Target, an acyl carrier protein from Chloroflexota (possibly one domain of a longer chain): MNGASILETTDTQITDKVRDVLAATFNVDASEVSPELEFGDLPQWDSMGHMDVMMALEESFGFEINAETISDLTSIALIVEHVNRKK
Starting binder, a nanobody: EVQLVESGGGLVQPGGSLRLSCAASGFTSSIDAMAWFRQAPGKEREFVAESNRDGGTGYGASVVGRFTMSRDDSKNTVYLQMNSLRAEDTAVYYCAAIVVRGRHGLSTYWGQGTLVTVSS

Acyl carrier proteins ferry growing acyl chains during fatty acid synthesis. Residues are numbered sequentially along each chain as shown, not by an antibody scheme. Every structure here, and every gain, loss or tie, is a computational estimate; nothing has been measured.

The site on the target is a mostly greasy surface with an acidic rim. Met48, Met51 and Met55 line one helix, beside Ser47 and His50. Phe39 sits in a loop, and Ala67, Ile70 and Ser71 form a second patch. Glu38, Asp41, Asp52 and Glu58 supply the negative charge. In the starting model, the binder's CDR1 and CDR2 (Ala33, Glu50, Asn52) meet the target's Ser47 and Met48. CDR3 covers the rest: Ile98 on Met51, Val100 on Phe39, Leu106 on Phe39, His50, Ile70 and Ser71, and Thr108 on Ala67 and Ser71. The framework residues Phe37, Phe47 and Trp110 add contacts at the edges.

In each trial, mutations are made to the template, the best design so far. The starting binder is the first template.

Q: Trial 1 changes one CDR3 residue. Assuming the Leu106Gln variant were built, would it beat the template at binding the target?
A: Probably not; it is predicted to fall far short, so the template stays. Leu106 lies against the target's Phe39, His50, Ile70 and Ser71. With Gln106 the model finds no dependable placement for the side chain. A likely reason is polarity: Gln is about as large as Leu, but it brings a polar amide to a largely greasy patch.

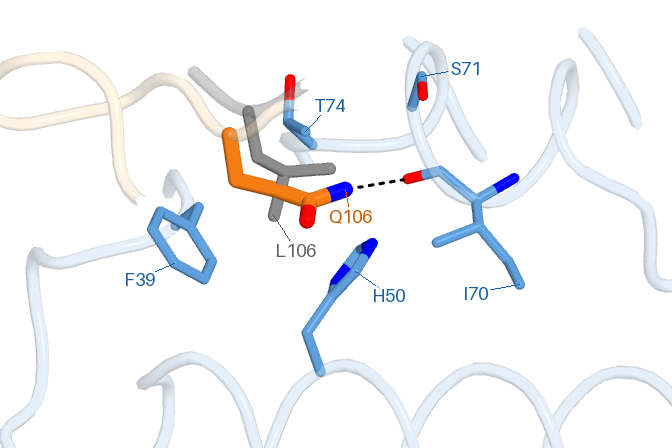
Close-up of Leu106Gln, with the old side chain in gray, the new one in orange and the target's Phe39, His50, Ile70, Ser71 and Thr74 in blue. Throughout, dashed lines are the polar contacts of just the one model drawn; the description keeps to bonds found in a majority of the models.

Q: Trial 2 pairs a CDR2 mutation with another at position 106. If I introduce Gly58Ala/Leu106Asp, does binding go down?
A: Yes, it is predicted to drop sharply, and the template is kept. Gly58 makes only slight contact with the target's Met48, while Leu106 covers Phe39, His50, Ile70 and Ser71. Neither replacement is placed reliably. A negative charge probably suits that greasy patch poorly, though the pair does not show how much Gly58Ala contributes.

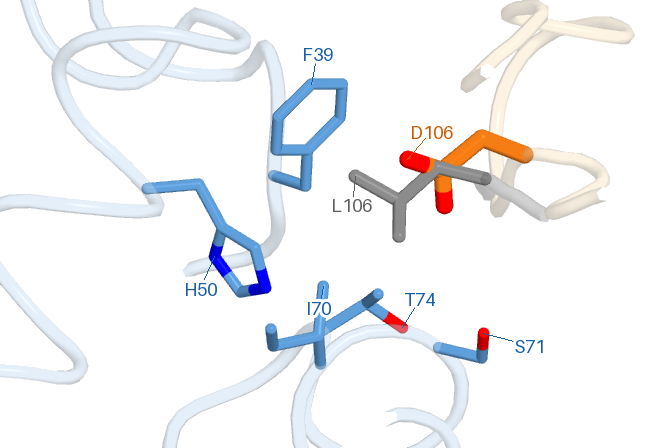
Close-up of Leu106Asp, with the target's Phe39, His50, Ile70, Ser71 and Thr74.

Q: Trial 3 changes CDR2 and the end of CDR3. Describe how the Gly56Ile/Thr108Ala variant binds the target compared with the template.
A: It is predicted to bind more tightly, and it becomes the new template. Gly56 hardly meets the target's Met48; Ile56 rests firmly against it. Thr108 touches Ala67 and hydrogen-bonds to Ser71 through both backbone and side chain. Ala108 gives up the side-chain bond, keeps the backbone one, and gains contact with Ile70. The added greasy contact may explain the gain, but the two mutations are not separated.

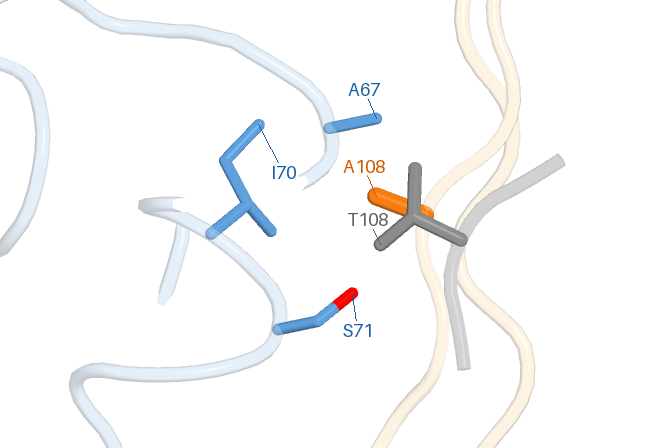
Close-up of Thr108Ala, with the target's Ala67, Ile70 and Ser71.

Q: Trial 4 alters CDR1 and CDR2 together. Could Ala33Trp/Glu50Ile cost the binder some of its grip on the target?
A: Yes, the predicted grip loosens greatly, and the template is unchanged. Ala33 is a small residue against the target's Ser47. Glu50 touches Met48 but also sits near Asp52, a like charge. Ile50 would remove that clash of charges, yet neither new side chain settles into a trustworthy position. Trp33 may simply be too bulky here, although the pairing leaves this open.

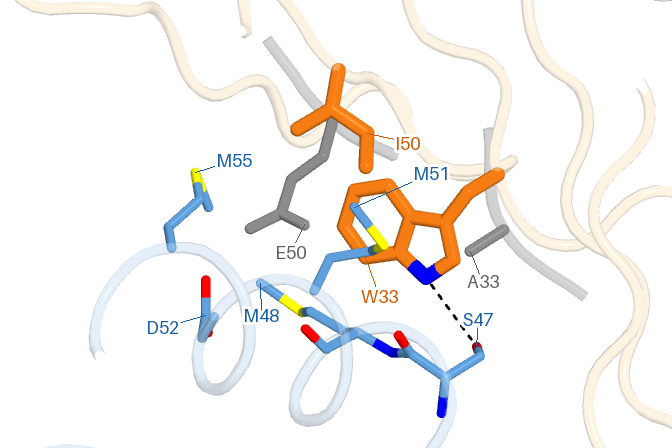
Close-up of Ala33Trp/Glu50Ile, with the target's Ser47, Met48, Met51, Asp52 and Met55.

Q: Trial 5 makes two conservative swaps in CDR3. Assuming the Ile98Leu/Val100Ile variant were built, would it beat the template at binding the target?
A: Probably not; the two are predicted to be about even, so the template carries on. Leu98 keeps Ile98's contacts with the target's Ser47 and Met51, and Ile100 still meets Phe39 as Val100 does. The binder's Trp110 loses touch with Ile70. Swapping one greasy side chain for another of similar size probably changes little here.

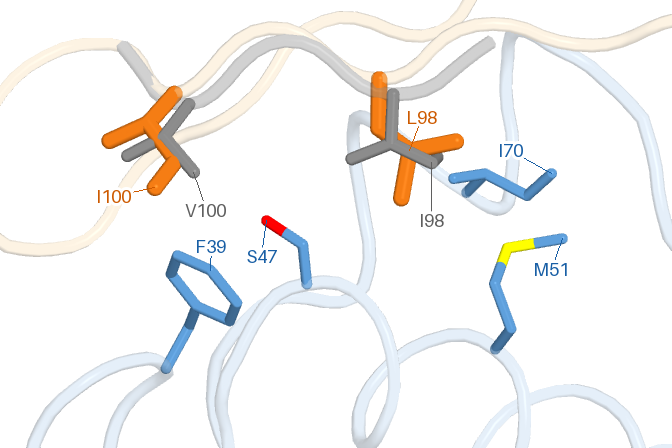
Close-up of Ile98Leu/Val100Ile, with the target's Phe39, Ser47, Met51 and Ile70.

Q: Trial 6 tries Ile98Leu again, now with a different partner. If I introduce Ile98Leu/Leu106Ile, does binding go down?
A: No, it is predicted to go up, and this variant becomes the template. Leu98 trades contact with the target's Ser47 for Ile70 while keeping Met51. Ile106 keeps Phe39, His50 and Ile70 and adds Ser47. There are losses too: Ala108's backbone bond to Ser71 and Trp110's contact with Ile70. The better coverage by the two CDR3 side chains may outweigh them, but credit cannot be divided between the mutations.

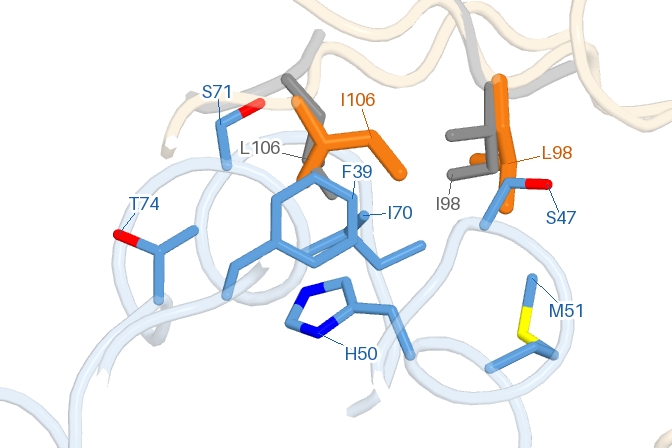
Close-up of Ile98Leu/Leu106Ile, with the target's Phe39, Ser47, His50, Met51, Ile70, Ser71 and Thr74.

Q: Trial 7 is a single mutation in CDR1. Describe how the Ala33Leu variant binds the target compared with the template.
A: It is predicted to bind more tightly, and it is carried forward. Ala33 only grazes the target's Ser47 and Met48. Leu33 reaches both properly and adds Met51, and the backbone bond from Ala108 to Ser71 returns. With nothing else mutated, the gain belongs to this change, probably because a larger greasy side chain covers more of the methionine surface.

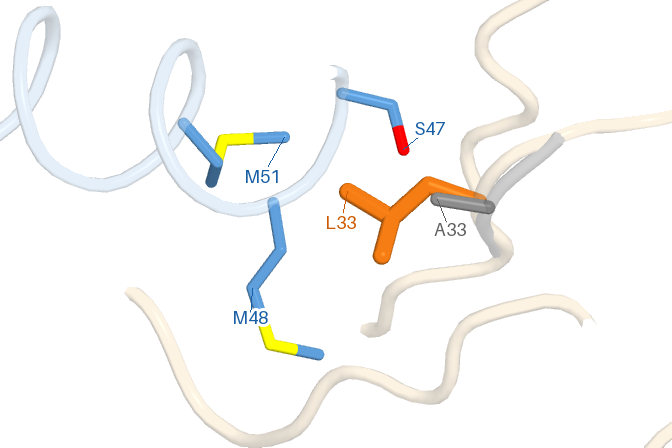
Close-up of Ala33Leu, with the target's Ser47, Met48 and Met51.

Q: Trial 8 changes CDR2 and CDR3. Could Ile56Pro/Gly105Asn cost the binder some of its grip on the target?
A: Yes, the grip is predicted to loosen, so the template holds its place. Ile56 sits squarely on the target's Met48, whereas Pro56 only skims it. Position 105 touches Phe39 lightly before and after. Nearby, His104 exchanges its bond to Phe39's backbone for one to Glu38, and Ile106 loses Ile70. Reduced greasy contact is a plausible cause, with the two mutations' shares unknown.

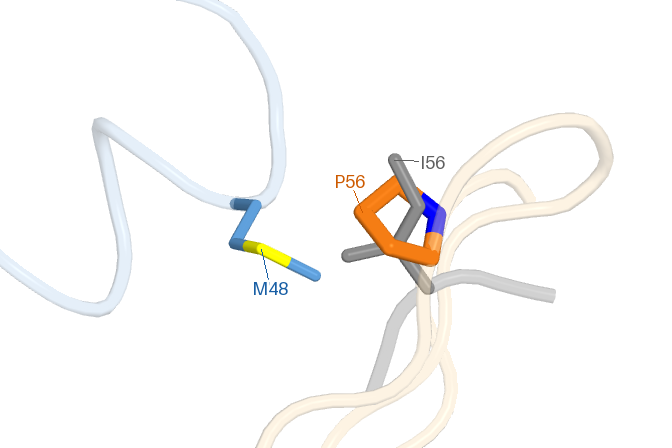
Close-up of Ile56Pro, with the target's Met48.

Q: Trial 9 places polar residues in CDR1 and CDR3. Assuming the Leu33Ser/Leu98Asp variant were built, would it beat the template at binding the target?
A: Probably not; it is predicted to fall far short, and the template remains. Leu33 covers the target's Ser47, Met48 and Met51; Ser33 offers only a hydrogen bond to Ser47. Leu98 touches Met51 and Ile70, while Asp98 keeps Met51 alone. One small polar side chain and one charged one are likely poor company for methionines, but the trial cannot say which hurts more.

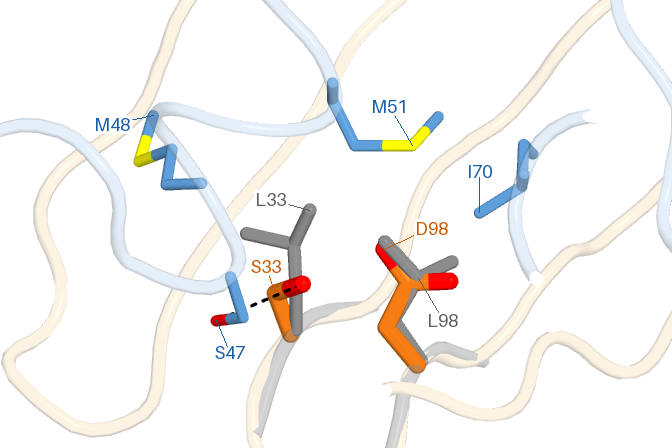
Close-up of Leu33Ser/Leu98Asp, with the target's Ser47, Met48, Met51 and Ile70.

Q: Trial 10 returns to CDR1 and adds a CDR2 mutation. If I introduce Leu33His/Asn52Leu, does binding go down?
A: Yes, it is predicted to drop, and the template is retained. His33 gains a hydrogen bond to the target's Ser47 and still touches Met48, but it loses Leu33's contact with Met51. Leu52 meets Met48 just as Asn52 does. Leu98 also comes away from Ile70. The more polar His may be a weaker match for the methionines, though Asn52Leu is not ruled out as a contributor.

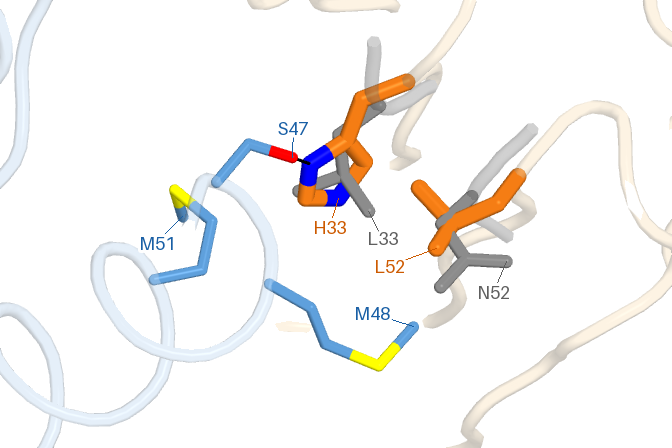
Close-up of Leu33His/Asn52Leu, with the target's Ser47, Met48 and Met51.

Q: Trial 11 puts a large residue in CDR1 and an acidic one in CDR3. Describe how the Ala35Trp/Gly105Asp variant binds the target compared with the template.
A: It is predicted to bind far more weakly, so nothing is carried forward. Trp35 does gain firm contact with the target's Met51, which Ala35 only brushes. Meanwhile Leu98 loses both Met51 and Ile70, and Asp105 has no lasting contact where Gly105 lightly meets Phe39. Trp's bulk may crowd out its neighbor Leu98, but the part played by Asp105 is unresolved.

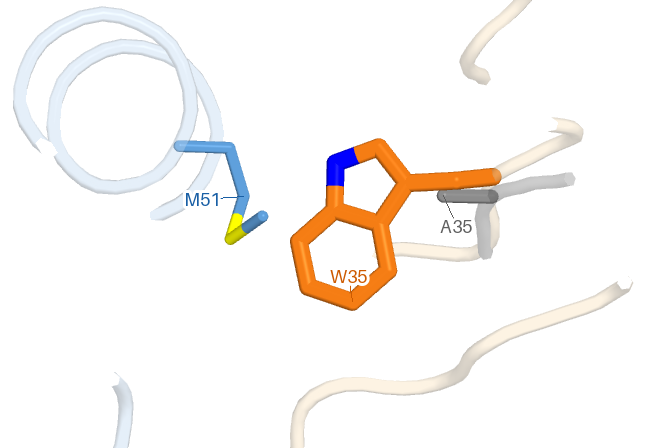
Close-up of Ala35Trp, with the target's Met51.

Q: Trial 12 makes two changes in CDR3. Could Arg103Val/Ala108Tyr cost the binder some of its grip on the target?
A: Yes, the predicted grip loosens greatly, and the template stands. Tyr108 keeps every contact of Ala108: the target's Ala67 and Ile70, plus the backbone bond to Ser71. Val103 loses Arg103's light touch on Asp41. Elsewhere, Leu33 gives up Met48, Phe37 gives up Ile65 and Leu98 gives up Met51. The much larger Tyr may disturb the fit around it, but the effects are not isolated.

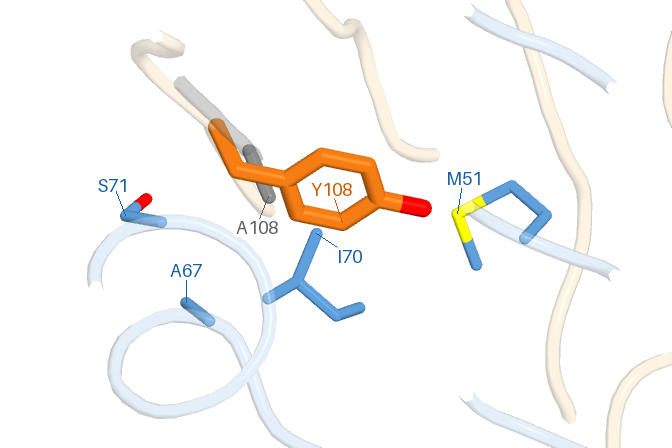
Close-up of Ala108Tyr, with the target's Met51, Ala67, Ile70 and Ser71.

Q: Trial 13 puts back two of the starting residues. Assuming the Ile106Leu/Ala108Thr variant were built, would it beat the template at binding the target?
A: Probably not; it is predicted to fall short, and the template is kept. Ile106 touches the target's Phe39, Ser47, His50 and Ile70, and its backbone bonds to Ser71. Leu106 retains only Phe39 and His50. Thr108 regains a side-chain bond to Ser71 but loses Ile70. The lost contacts fit the weaker result, and one extra hydrogen bond apparently does not make up for them.

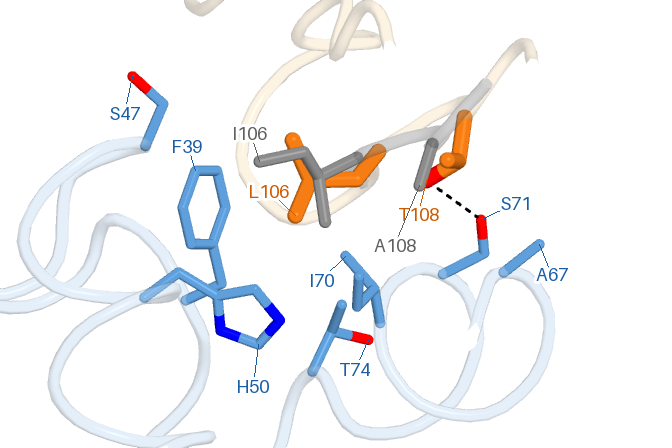
Close-up of Ile106Leu/Ala108Thr, with the target's Phe39, Ser47, His50, Ala67, Ile70, Ser71 and Thr74.

Q: Trial 14 mutates CDR2 and CDR3. If I introduce Glu50Asp/Leu98Tyr, does binding go down?
A: Yes, it is predicted to drop sharply, and the template does not change. The contacts offer little explanation. Asp50 still touches the target's Met48 and no longer sits close to Asp52's like charge. Tyr98 still meets Met51 and Ile70, as Leu98 does. Tyr is bulkier and carries a hydroxyl, which may suit this greasy spot less well, but this trial alone cannot assign the loss.

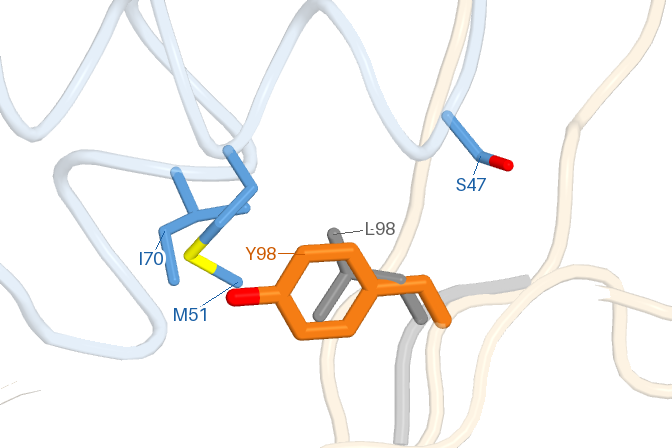
Close-up of Leu98Tyr, with the target's Ser47, Met51 and Ile70.

Q: Trial 15 places two threonines side by side in CDR3. Describe how the Ser107Thr/Ala108Thr variant binds the target compared with the template.
A: It is predicted to bind more weakly, so the template stays in use. Thr108 keeps all of Ala108's contacts and adds a side-chain bond to the target's Ser71. Position 107 touches Ser71 only lightly either way. The losses are next door: Ile106 gives up Ser47, Ile70 and its backbone bond to Ser71, gaining only Thr74. That disruption probably matters more than the added bond.

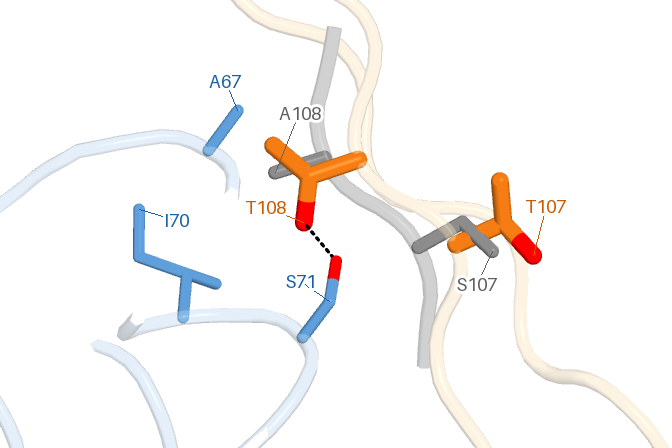
Close-up of Ser107Thr/Ala108Thr, with the target's Ala67, Ile70 and Ser71.

Q: Trial 16 tests the CDR2 mutation from trial 14 by itself. Could Glu50Asp cost the binder some of its grip on the target?
A: No, the predicted grip stays about as before, and with no gain the template is kept. The shorter Asp50 loses Glu50's contact with the target's Met48 and remains near Asp52, so the like charges persist. Since this mutation alone is nearly neutral, the large loss in trial 14 points to Leu98Tyr, alone or in combination.

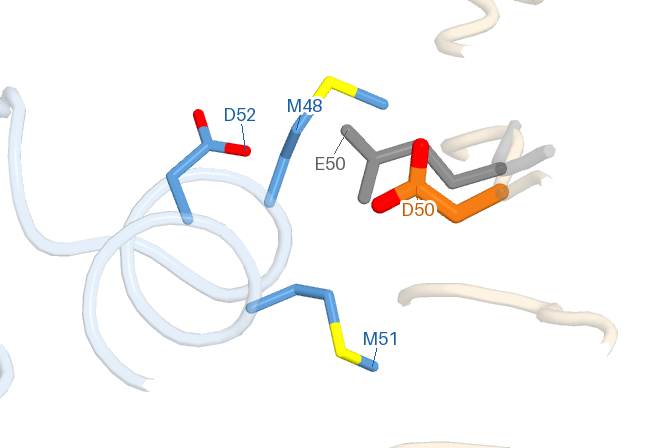
Close-up of Glu50Asp, with the target's Met48, Met51 and Asp52.

Q: Trial 17 joins a CDR1 mutation to one in CDR3. Assuming the Asp32Leu/Ile106Pro variant were built, would it beat the template at binding the target?
A: Probably not; it is predicted to fall far short. Asp32's backbone bonds to the target's Ser47, and Ile106 combines broad greasy contact with a backbone bond to Ser71. Neither new residue is placed with any certainty. Pro106 is greasy too, so polarity is not the problem there; its rigid ring may not suit the loop. The share due to Asp32Leu is unknown.

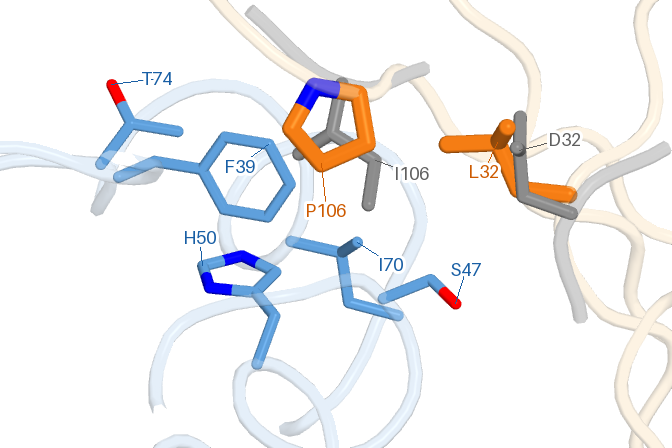
Close-up of Asp32Leu/Ile106Pro, with the target's Phe39, Ser47, His50, Ile70 and Thr74.

The best design overall is the template set in trial 7. It differs from the start by Ala33Leu, Gly56Ile, Ile98Leu, Leu106Ile and Thr108Ala, and is predicted to bind far better.
Final binder: EVQLVESGGGLVQPGGSLRLSCAASGFTSSIDLMAWFRQAPGKEREFVAESNRDGITGYGASVVGRFTMSRDDSKNTVYLQMNSLRAEDTAVYYCAALVVRGRHGISAYWGQGTLVTVSS

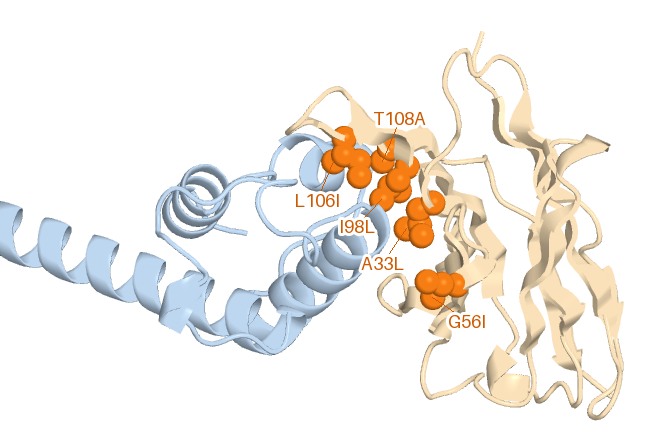
The whole final complex, with the target in pale blue, the binder in pale orange and the side chains that differ from the start as orange spheres.

What does this target want from a binder? The predictions favor greasy side chains of moderate size, set against the methionine helix and the patch around Phe39 and Ile70. Position 33 gives the clearest case: Leu beats Ala on its own, while Ser, His and Trp all appear in weaker variants, each alongside another mutation. Position 106 is the most demanding. Gln alone is very costly there, Asp and Pro accompany large losses, and Ile looks preferable to Leu, though that comparison always involves a second change.

At position 98, Leu works well; Asp and Tyr are best avoided, with the evidence against Tyr strengthened by the neutral result for Glu50Asp. Ile56 covers Met48 and appears useful, but it is never tested alone. At position 108 the predictions lean toward small Ala, whose backbone can still bond to Ser71. Thr's extra hydrogen bond never comes with a gain, and Tyr comes with a large loss.

Near the acidic rim, shortening Glu50 to Asp brings no benefit, and a positive charge there remains untested. The broader caution is to avoid polar, charged or very bulky residues at the greasy center, and to check whether a new contact costs its neighbors theirs.